The target is a DUF3168 domain-containing protein, and the binder is an antibody Fv with a heavy chain (HC) and a light chain (LC), each numbered sequentially from its first residue.

Target sequence: MTLQRLKDLLLTITPSVFHYEPPDGQTGSYLVWAEDGESDAVHADGEKVECAITGTIDYFTTTENDPVVKQIETALDSYDGLAWYMNSIQNEKDTGYIHYEWIFEIDGAEEGEDDG

Starting binder: VH: QVQLQQPGADLVRPGVSVKLSCKASGYDDFDRYMNWVKQRPGQGLEWIGMIRRYGSYTRLSQKFKDKATLTVDKSSSTAYMQLSSPTSEDSAVYYCARPGLLPDSFEYWGQGTLVTVSA VL: DIVLTQSPASLTVSLGQRATISCRASKSVTNKSFVLLEWYQQKPGQPPKLLIYRASRLASGIPARFSGSGSRTDFTLTINPVEADDVATYYCQQYMEQQSTFGGGTKLEIK

The predicted pose of the binder on its target:
Amino acid sequence: MTLQRLKDLLLTITPSVFHYEPPDGQTGSYLVWAEDGESDAVHADGEKVECAITGTIDYFTTTENDPVVKQIETALDSYDGLAWYMNSIQNEKDTGYIHYEWIFEIDGAEEGEDDG
Amino acid sequence: QVQLQQPGADLVRPGVSVKLSCKASGYDDFDRYMNWVKQRPGQGLEWIGMIRRYGSYTRLSQKFKDKATLTVDKSSSTAYMQLSSPTSEDSAVYYCARPGLLPDSFEYWGQGTLVTVSA
Amino acid sequence: DIVLTQSPASLTVSLGQRATISCRASKSVTNKSFVLLEWYQQKPGQPPKLLIYRASRLASGIPARFSGSGSRTDFTLTINPVEADDVATYYCQQYMEQQSTFGGGTKLEIK
Repeated sequence: MTLQRLKDLLLTITPSVFHYEPPDGQTGSYLVWAEDGESDAVHADGEKVECAITGTIDYFTTTENDPVVKQIETALDSYDGLAWYMNSIQNEKDTGYIHYEWIFEIDGAEEGEDDG
Repeated sequence: QVQLQQPGADLVRPGVSVKLSCKASGYDDFDRYMNWVKQRPGQGLEWIGMIRRYGSYTRLSQKFKDKATLTVDKSSSTAYMQLSSPTSEDSAVYYCARPGLLPDSFEYWGQGTLVTVSA
Repeated sequence: DIVLTQSPASLTVSLGQRATISCRASKSVTNKSFVLLEWYQQKPGQPPKLLIYRASRLASGIPARFSGSGSRTDFTLTINPVEADDVATYYCQQYMEQQSTFGGGTKLEIK
């Protein structure tokens, strides 16, 4: 289960991990993750090679230079078959949060059969 | 399927601000980004900017920082772009576009709104 | 802003031949292992249509005669073989650091 492994990995960093959106009134630092879908399959010599799952990870914190950011990146590096990059860092003026966003892609073949 | 609906045309007097709309329909998932693109007749594509549906975050190209304002009405799934103080240089087709898989690839496009600023 | 320079500005080829379109970026458009360069096809009176994303990956529903290659600053869209339906203008796009720019376009015509 590629997405469950991602969720479990993020939970090792903080218990405040939410799928798609946080609950109303969320306070403190938190993570949000979401999948966007399966990227197109790559074909070679008449064979379907693999499908990938893409998505985002968002971290919200009021702490400047929050060390959890590097902890997140280190955790993502430990997931064989997951590639990522930092897409943005922004201050959200309305909330006072510093918002980090990573884009990720997970190869569909890395953990056995794809259950979709 | 995801569809982005834009009005076909808008005739605008110089100096009178205009607000263009882009309504998303057909798929109610988490549309995180909406982008706007300008194309003058016979010319290439120019990226105007993007707005994130959540968090009131916007990014505008340097050229459009004082020209365009991007907003979203979440309840109606409608994105807006306001052009301030239009001139003849603002006569163009304006597209809304959003990503499908990644925020950097525009898989879904509206049909565009032709804005004509009368001299 | 990252400037994308496309060449040629226009291209005329025979049916069944190979068309090659170049896009050169003023700085690298690679972020870690991700190449953030896309190709679009636009026919008159229509919005652009995504052909290639991440420099080399085919978008859904796009025929395999379209291909993309390149890295860092130098990129190529190849159409082989060219068919009548390919008459259009082609644009490259980059989206580094949430700031996008488009190339100037390459108009493809058939003899």

The structures and binding outcomes described here were all computed by models; none was measured in a laboratory.

The first step was HC R32Y. Arg32 lies in the first heavy-chain loop, CDR-H1, where it formed a salt bridge with the target's Asp36, packed against that residue, and hydrogen-bonded to Thr56. The replacement is predicted to bind worse, and the starting design remained the running best. The model could not place the variant reliably, so its new contacts are unknown. Tyrosine carries no positive charge, however, and the loss of the attraction to Asp36 probably contributed.

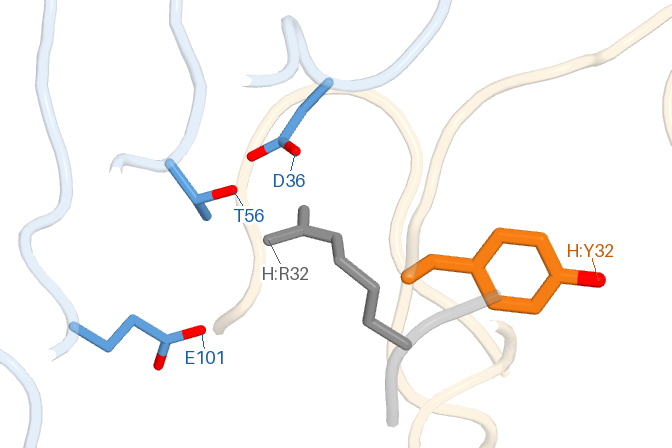
HC R32Y beside the target's Asp36, Thr56 and Glu101, with the old side chain in gray, the new one in orange and the target's residues in blue. Each close-up shows one of several predicted models, with close polar atoms joined by dashes; the text counts only contacts that most of the models share.

Next came LC F34G, in CDR-L1. Phe34 packed against four target residues: Ala83, Trp84, Tyr85 and Glu105. Computed binding went down, and the running best was kept. Again the model offered no dependable placement. Glycine has no side chain with which to fill the space of a phenyl ring, so lost packing is the likely reason.

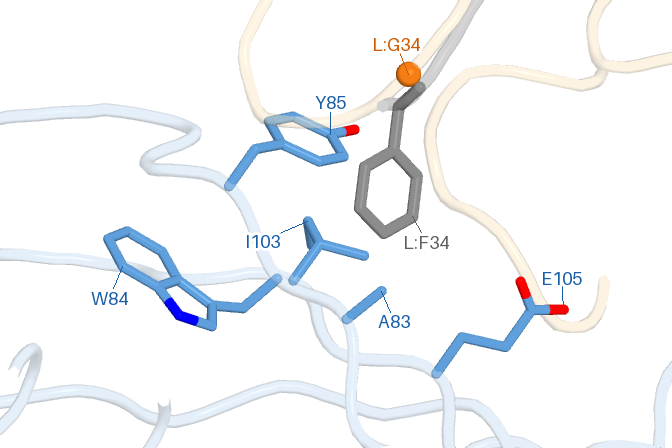
LC F34G, laid onto the earlier design's pose, near the target's Ala83, Trp84, Tyr85, Ile103 and Glu105.

The third step was HC G55L, in CDR-H2. Gly55 made no steady contact with the target. Predicted binding was improved, and G55L was carried forward. Leu55 packed on Asp58 and Phe60, and the binder's pose shifted. HC Tyr57 gained a hydrogen bond to Glu101 and LC Lys32 a salt bridge with Asp77, while LC Phe34 lost its packing on Glu105. The greasy leucine probably helped by covering Phe60, though the shift in pose may have contributed too.

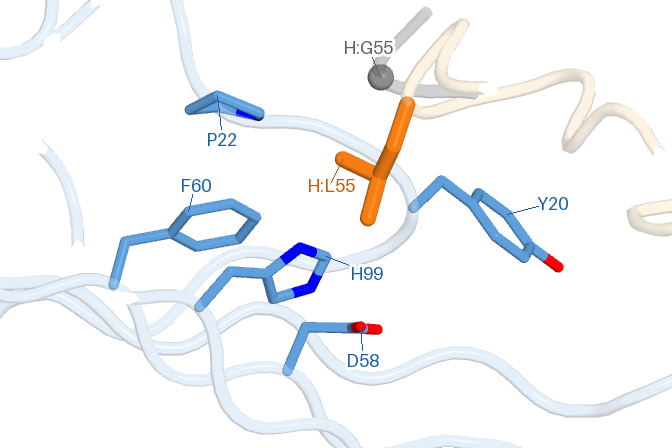
HC G55L, with the old binder laid onto the new pose, near the target's Tyr20, Pro22, Asp58, Phe60 and His99.

Two light-chain replacements followed together, L36F + E97G. Leu36, in CDR-L1, packed on Tyr85; Glu97, in CDR-L3, only grazed Asn87. The pair is predicted to be damaging, and the running best stood. Phe36 still packed on Tyr85 and Gly97 still grazed Asn87, so the losses lay elsewhere: LC Asn31 gave up its contacts with Tyr85 and Met86, and LC Lys32 its salt bridge with Asp77. A new salt bridge between LC Arg54 and Glu105 did not make up for them. The bulkier Phe36 may have disturbed its neighbors, but the two replacements were not separated.

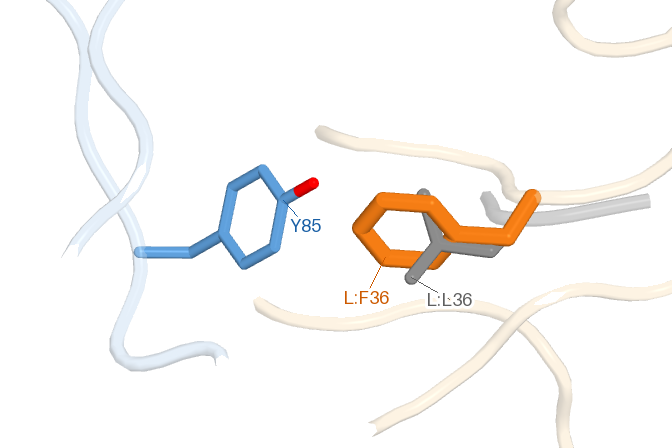
LC L36F beside the target's Tyr85.

The fifth step returned to LC position 34 with F34Y. In the running best, Phe34 packed on Ala83, Trp84 and Tyr85. Predicted binding was unchanged, and the replacement was not adopted. Tyr34 packed only on Tyr85, while HC Leu101 gained packing on Thr54. Tyrosine keeps an aromatic ring, which may be why it was tolerated where glycine was not.

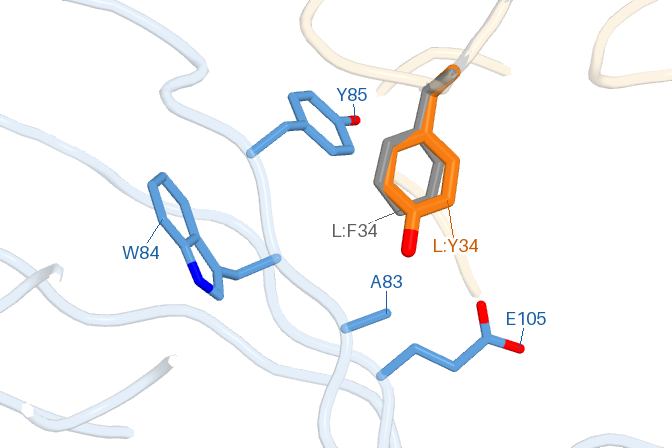
LC F34Y near the target's Ala83, Trp84, Tyr85 and Glu105.

HC Y33F + L101R came next. Tyr33, in CDR-H1, packed on Thr56 and hydrogen-bonded to Glu101. Leu101, in CDR-H3, packed on Ser39, and its backbone hydrogen-bonded to Thr54. The pair had no clear predicted effect, so the running best stayed as it was. Phe33 kept the packing but, lacking a hydroxyl, lost the bond to Glu101. Arg101 kept the backbone bond and formed a salt bridge with Glu105. That gain may have offset the loss, although the pair cannot show how much each replacement contributed.

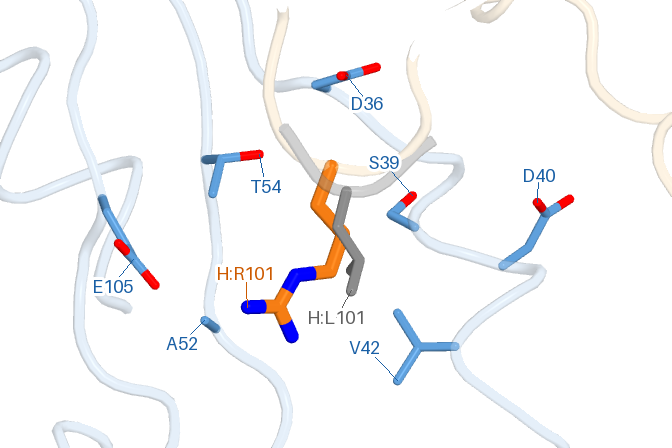
HC L101R near the target's Asp36, Ser39, Asp40, Val42, Ala52, Thr54 and Glu105.

The seventh step was HC Y54L + D104N. Tyr54, in CDR-H2, packed on Tyr20; Asp104, in CDR-H3, made only slight contact with Tyr85. The pair is predicted to bind better, and both replacements entered the running best. Leu54 packed on Glu21 as well as Tyr20, and Asn104 hydrogen-bonded to Tyr85. LC Phe34 and LC Arg54 both engaged Glu105, while LC Lys32 lost its polar contacts with Asp77 and Trp84, and LC Gln98 its bond to Ser88. Leucine is still greasy enough to suit Tyr20, but the credit belongs to the pair.

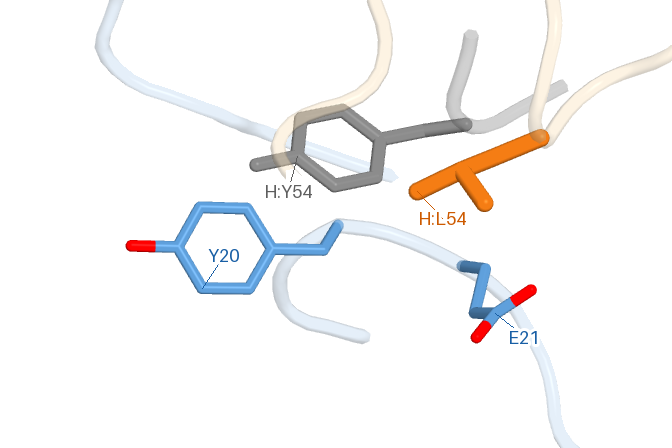
HC Y54L beside the target's Tyr20 and Glu21.

HC R52E + LC K32R followed. Arg52, in CDR-H2, made salt bridges with Asp58 and Glu101; LC Lys32, in CDR-L1, packed on Trp84 and Tyr85. Predicted binding was about the same, and the running best did not change. Glu52 made no steady contact, as expected of a negative charge facing two acids. Arg32 on the light chain kept the packing and added a salt bridge with Asp77 and a hydrogen bond to the backbone of Trp84. The two effects may have balanced, but the pair does not prove it.

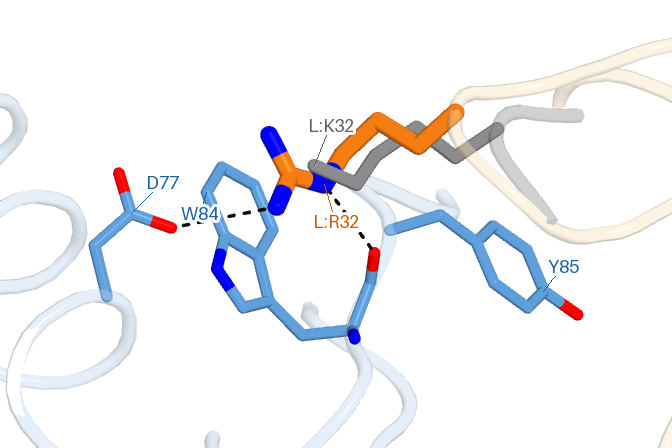
LC K32R near the target's Asp77, Trp84 and Tyr85.

The ninth step kept LC K32R but paired it with HC L101S. At this stage Leu101 offered only its backbone hydrogen bond to Thr54, and LC Lys32 still packed on Trp84 and Tyr85. The predicted effect was positive, and both replacements were carried forward. Ser101 preserved the backbone bond, and LC Arg32 again reached Asp77 and the backbone of Trp84. HC Arg32 also gained a hydrogen bond to the backbone of Glu35. The light-chain arginine's added charge contact is a plausible source of the gain, but the share due to serine is unknown.

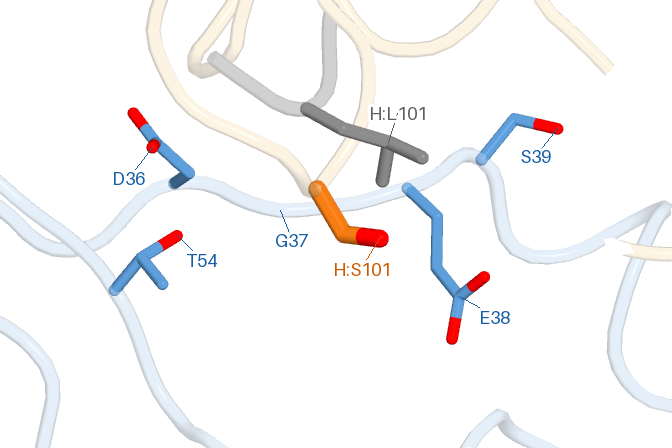
HC L101S near the target's Asp36, Gly37, Glu38, Ser39 and Thr54.

LC S33G + F34D was tried next, both in CDR-L1. Ser33 lightly touched Ala83, and Phe34 packed on Ala83, Trp84, Tyr85 and Glu105. Computed binding went down sharply, and the running best was retained. Neither new residue made a steady contact, and the whole pose differed. A small, negatively charged aspartate is a poor substitute for a phenyl ring beside aromatic residues and Glu105, though S33G may have added to the damage.

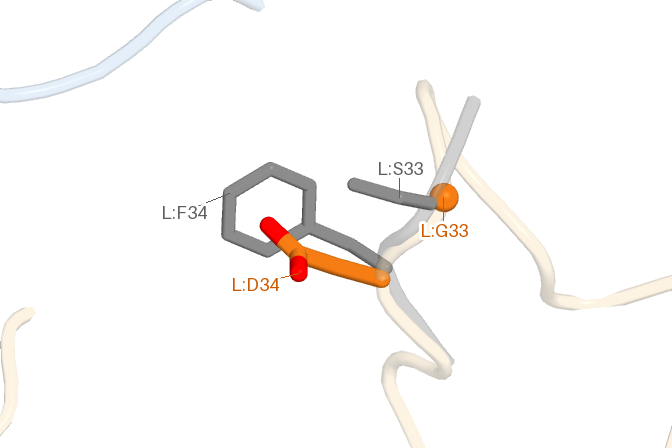
LC S33G + F34D, with the old binder laid onto the new pose; no target residue lies close enough to be drawn.

The eleventh step combined HC D29T with LC F34M. Asp29, in CDR-H1, brushed Tyr20, while Phe34 held its four packing partners. The pair is predicted to bind far worse and was not adopted. Met34 kept all four partners and added Phe104; Thr29 made no steady contact, and HC Arg32 lost its bond to the backbone of Glu35. These modest changes do not explain so large a drop, and the pair leaves its source open.

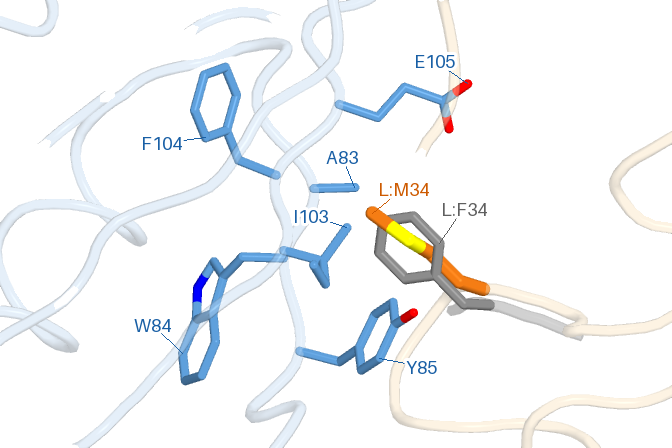
LC F34M near the target's Ala83, Trp84, Tyr85, Ile103, Phe104 and Glu105.

HC Y57H + LC Y95I came next. Tyr57, in CDR-H2, packed on Gln90 and His99 and hydrogen-bonded to Glu101; Tyr95, in CDR-L3, made slight contact with Tyr85 and Asn87. Predicted binding was reduced, and the running best held. His57 packed on and hydrogen-bonded to Gln90 but lost His99 and Glu101, while Ile95 made no steady contact. HC Asn104 gained a bond to Asn87. The smaller histidine ring may fill the site less well, but here it was not tested alone.

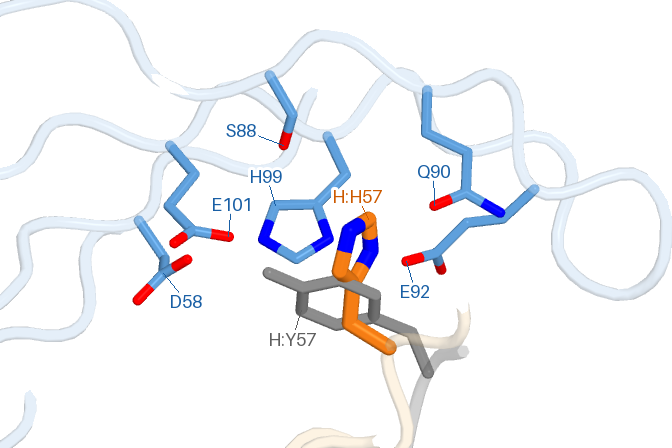
HC Y57H, from the pair with LC Y95I, near the target's Asp58, Ser88, Gln90, Glu92, His99 and Glu101.

The thirteenth step made HC Y57H by itself, replacing the same Tyr57 with its contacts to Gln90, His99 and Glu101. This too is predicted to be damaging, and the running best was unchanged. His57 again held only Gln90, and HC Arg32 lost its bond to the backbone of Glu35. Histidine is therefore predicted to be unfavorable here even without Y95I, probably because the contacts with His99 and Glu101 are lost.

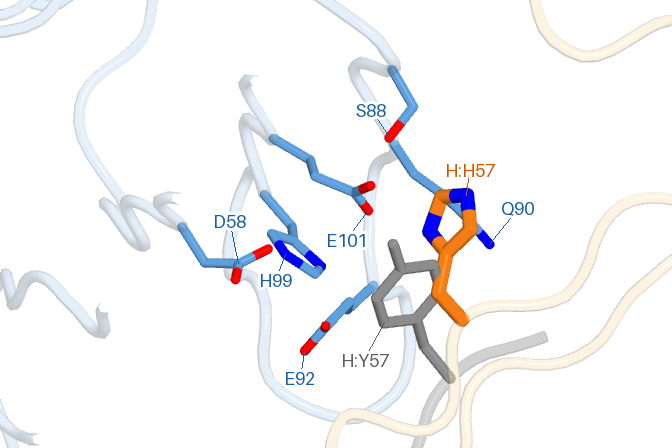
HC Y57H alone, near the target's Asp58, Ser88, Gln90, Glu92, His99 and Glu101.

HC Y33R + Y57T followed. Tyr33 packed on Thr56 and hydrogen-bonded to Glu101; Tyr57 touched Gln90, His99 and Glu101. Predicted binding was improved, and the pair joined the running best. Arg33 formed salt bridges with Asp36 and Glu101 and a hydrogen bond to Thr56, while Thr57 packed only on His99. HC Leu54 regained packing on Tyr20, but HC Arg32 lost its salt bridge with Asp36 and its bond to Glu35, and HC Arg52 its bond to Thr56. A positive charge between two acids probably helped, and may have covered for the contact with Glu101 that Tyr57 had supplied.

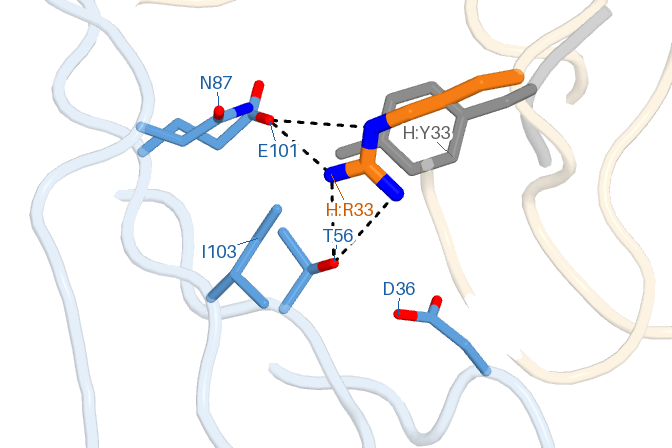
HC Y33R near the target's Asp36, Thr56, Asn87, Glu101 and Ile103.

The overall best design is therefore the one carrying HC Y33R, Y54L, L55 in place of Gly55, Y57T, L101S and D104N, with LC K32R. It is predicted to bind far better than the starting design.

Final binder: VH: QVQLQQPGADLVRPGVSVKLSCKASGYDDFDRRMNWVKQRPGQGLEWIGMIRRLLSTTRLSQKFKDKATLTVDKSSSTAYMQLSSPTSEDSAVYYCARPGSLPNSFEYWGQGTLVTVSA VL: DIVLTQSPASLTVSLGQRATISCRASKSVTNRSFVLLEWYQQKPGQPPKLLIYRASRLASGIPARFSGSGSRTDFTLTINPVEADDVATYYCQQYMEQQSTFGGGTKLEIK

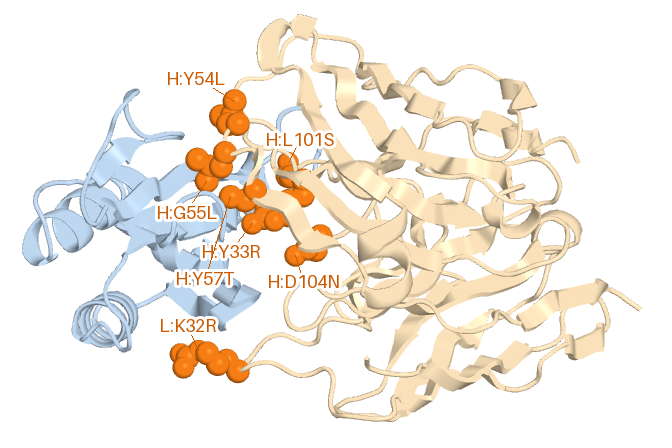
The whole final complex, with the target in pale blue, the binder in pale orange and the side chains that differ from the start as orange spheres.

Taken together, the predictions favor a binder that answers this target's acids with positive charge and its aromatic patches with greasy or aromatic side chains. On the heavy chain, arginines at 32, 33 and 52 face Asp36, Asp58 and Glu101. Losing Arg32 was harmful when tested alone; the support for Arg33 comes from a pair, and R52E was tolerated alongside LC K32R, so the need for Arg52 is less certain. Leucine at 55, beside Asp58 and Phe60, has the clearest support, having been tested alone; leucine at 54, against Tyr20, gained its support together with D104N.

On the light chain, position 34 favors an aromatic residue against Ala83, Trp84 and Tyr85: tyrosine matched phenylalanine, glycine was worse, and aspartate and methionine each appeared in a strongly damaging pair. Arginine at 32 can pair with Asp77 while packing on Trp84 and Tyr85, although it was never tested alone. Leucine at 36 is the safer choice, since its one alternative failed in a pair.

Other positions depend more on their surroundings. HC 101 accepted arginine or serine within pairs, perhaps because its backbone makes the lasting bond to Thr54. HC 57 disfavors histidine, yet threonine worked alongside Arg33. The predictions advise against removing the ring at LC 34 or the positive charge at HC 32, and against judging a replacement by its contacts alone, as the methionine pair showed.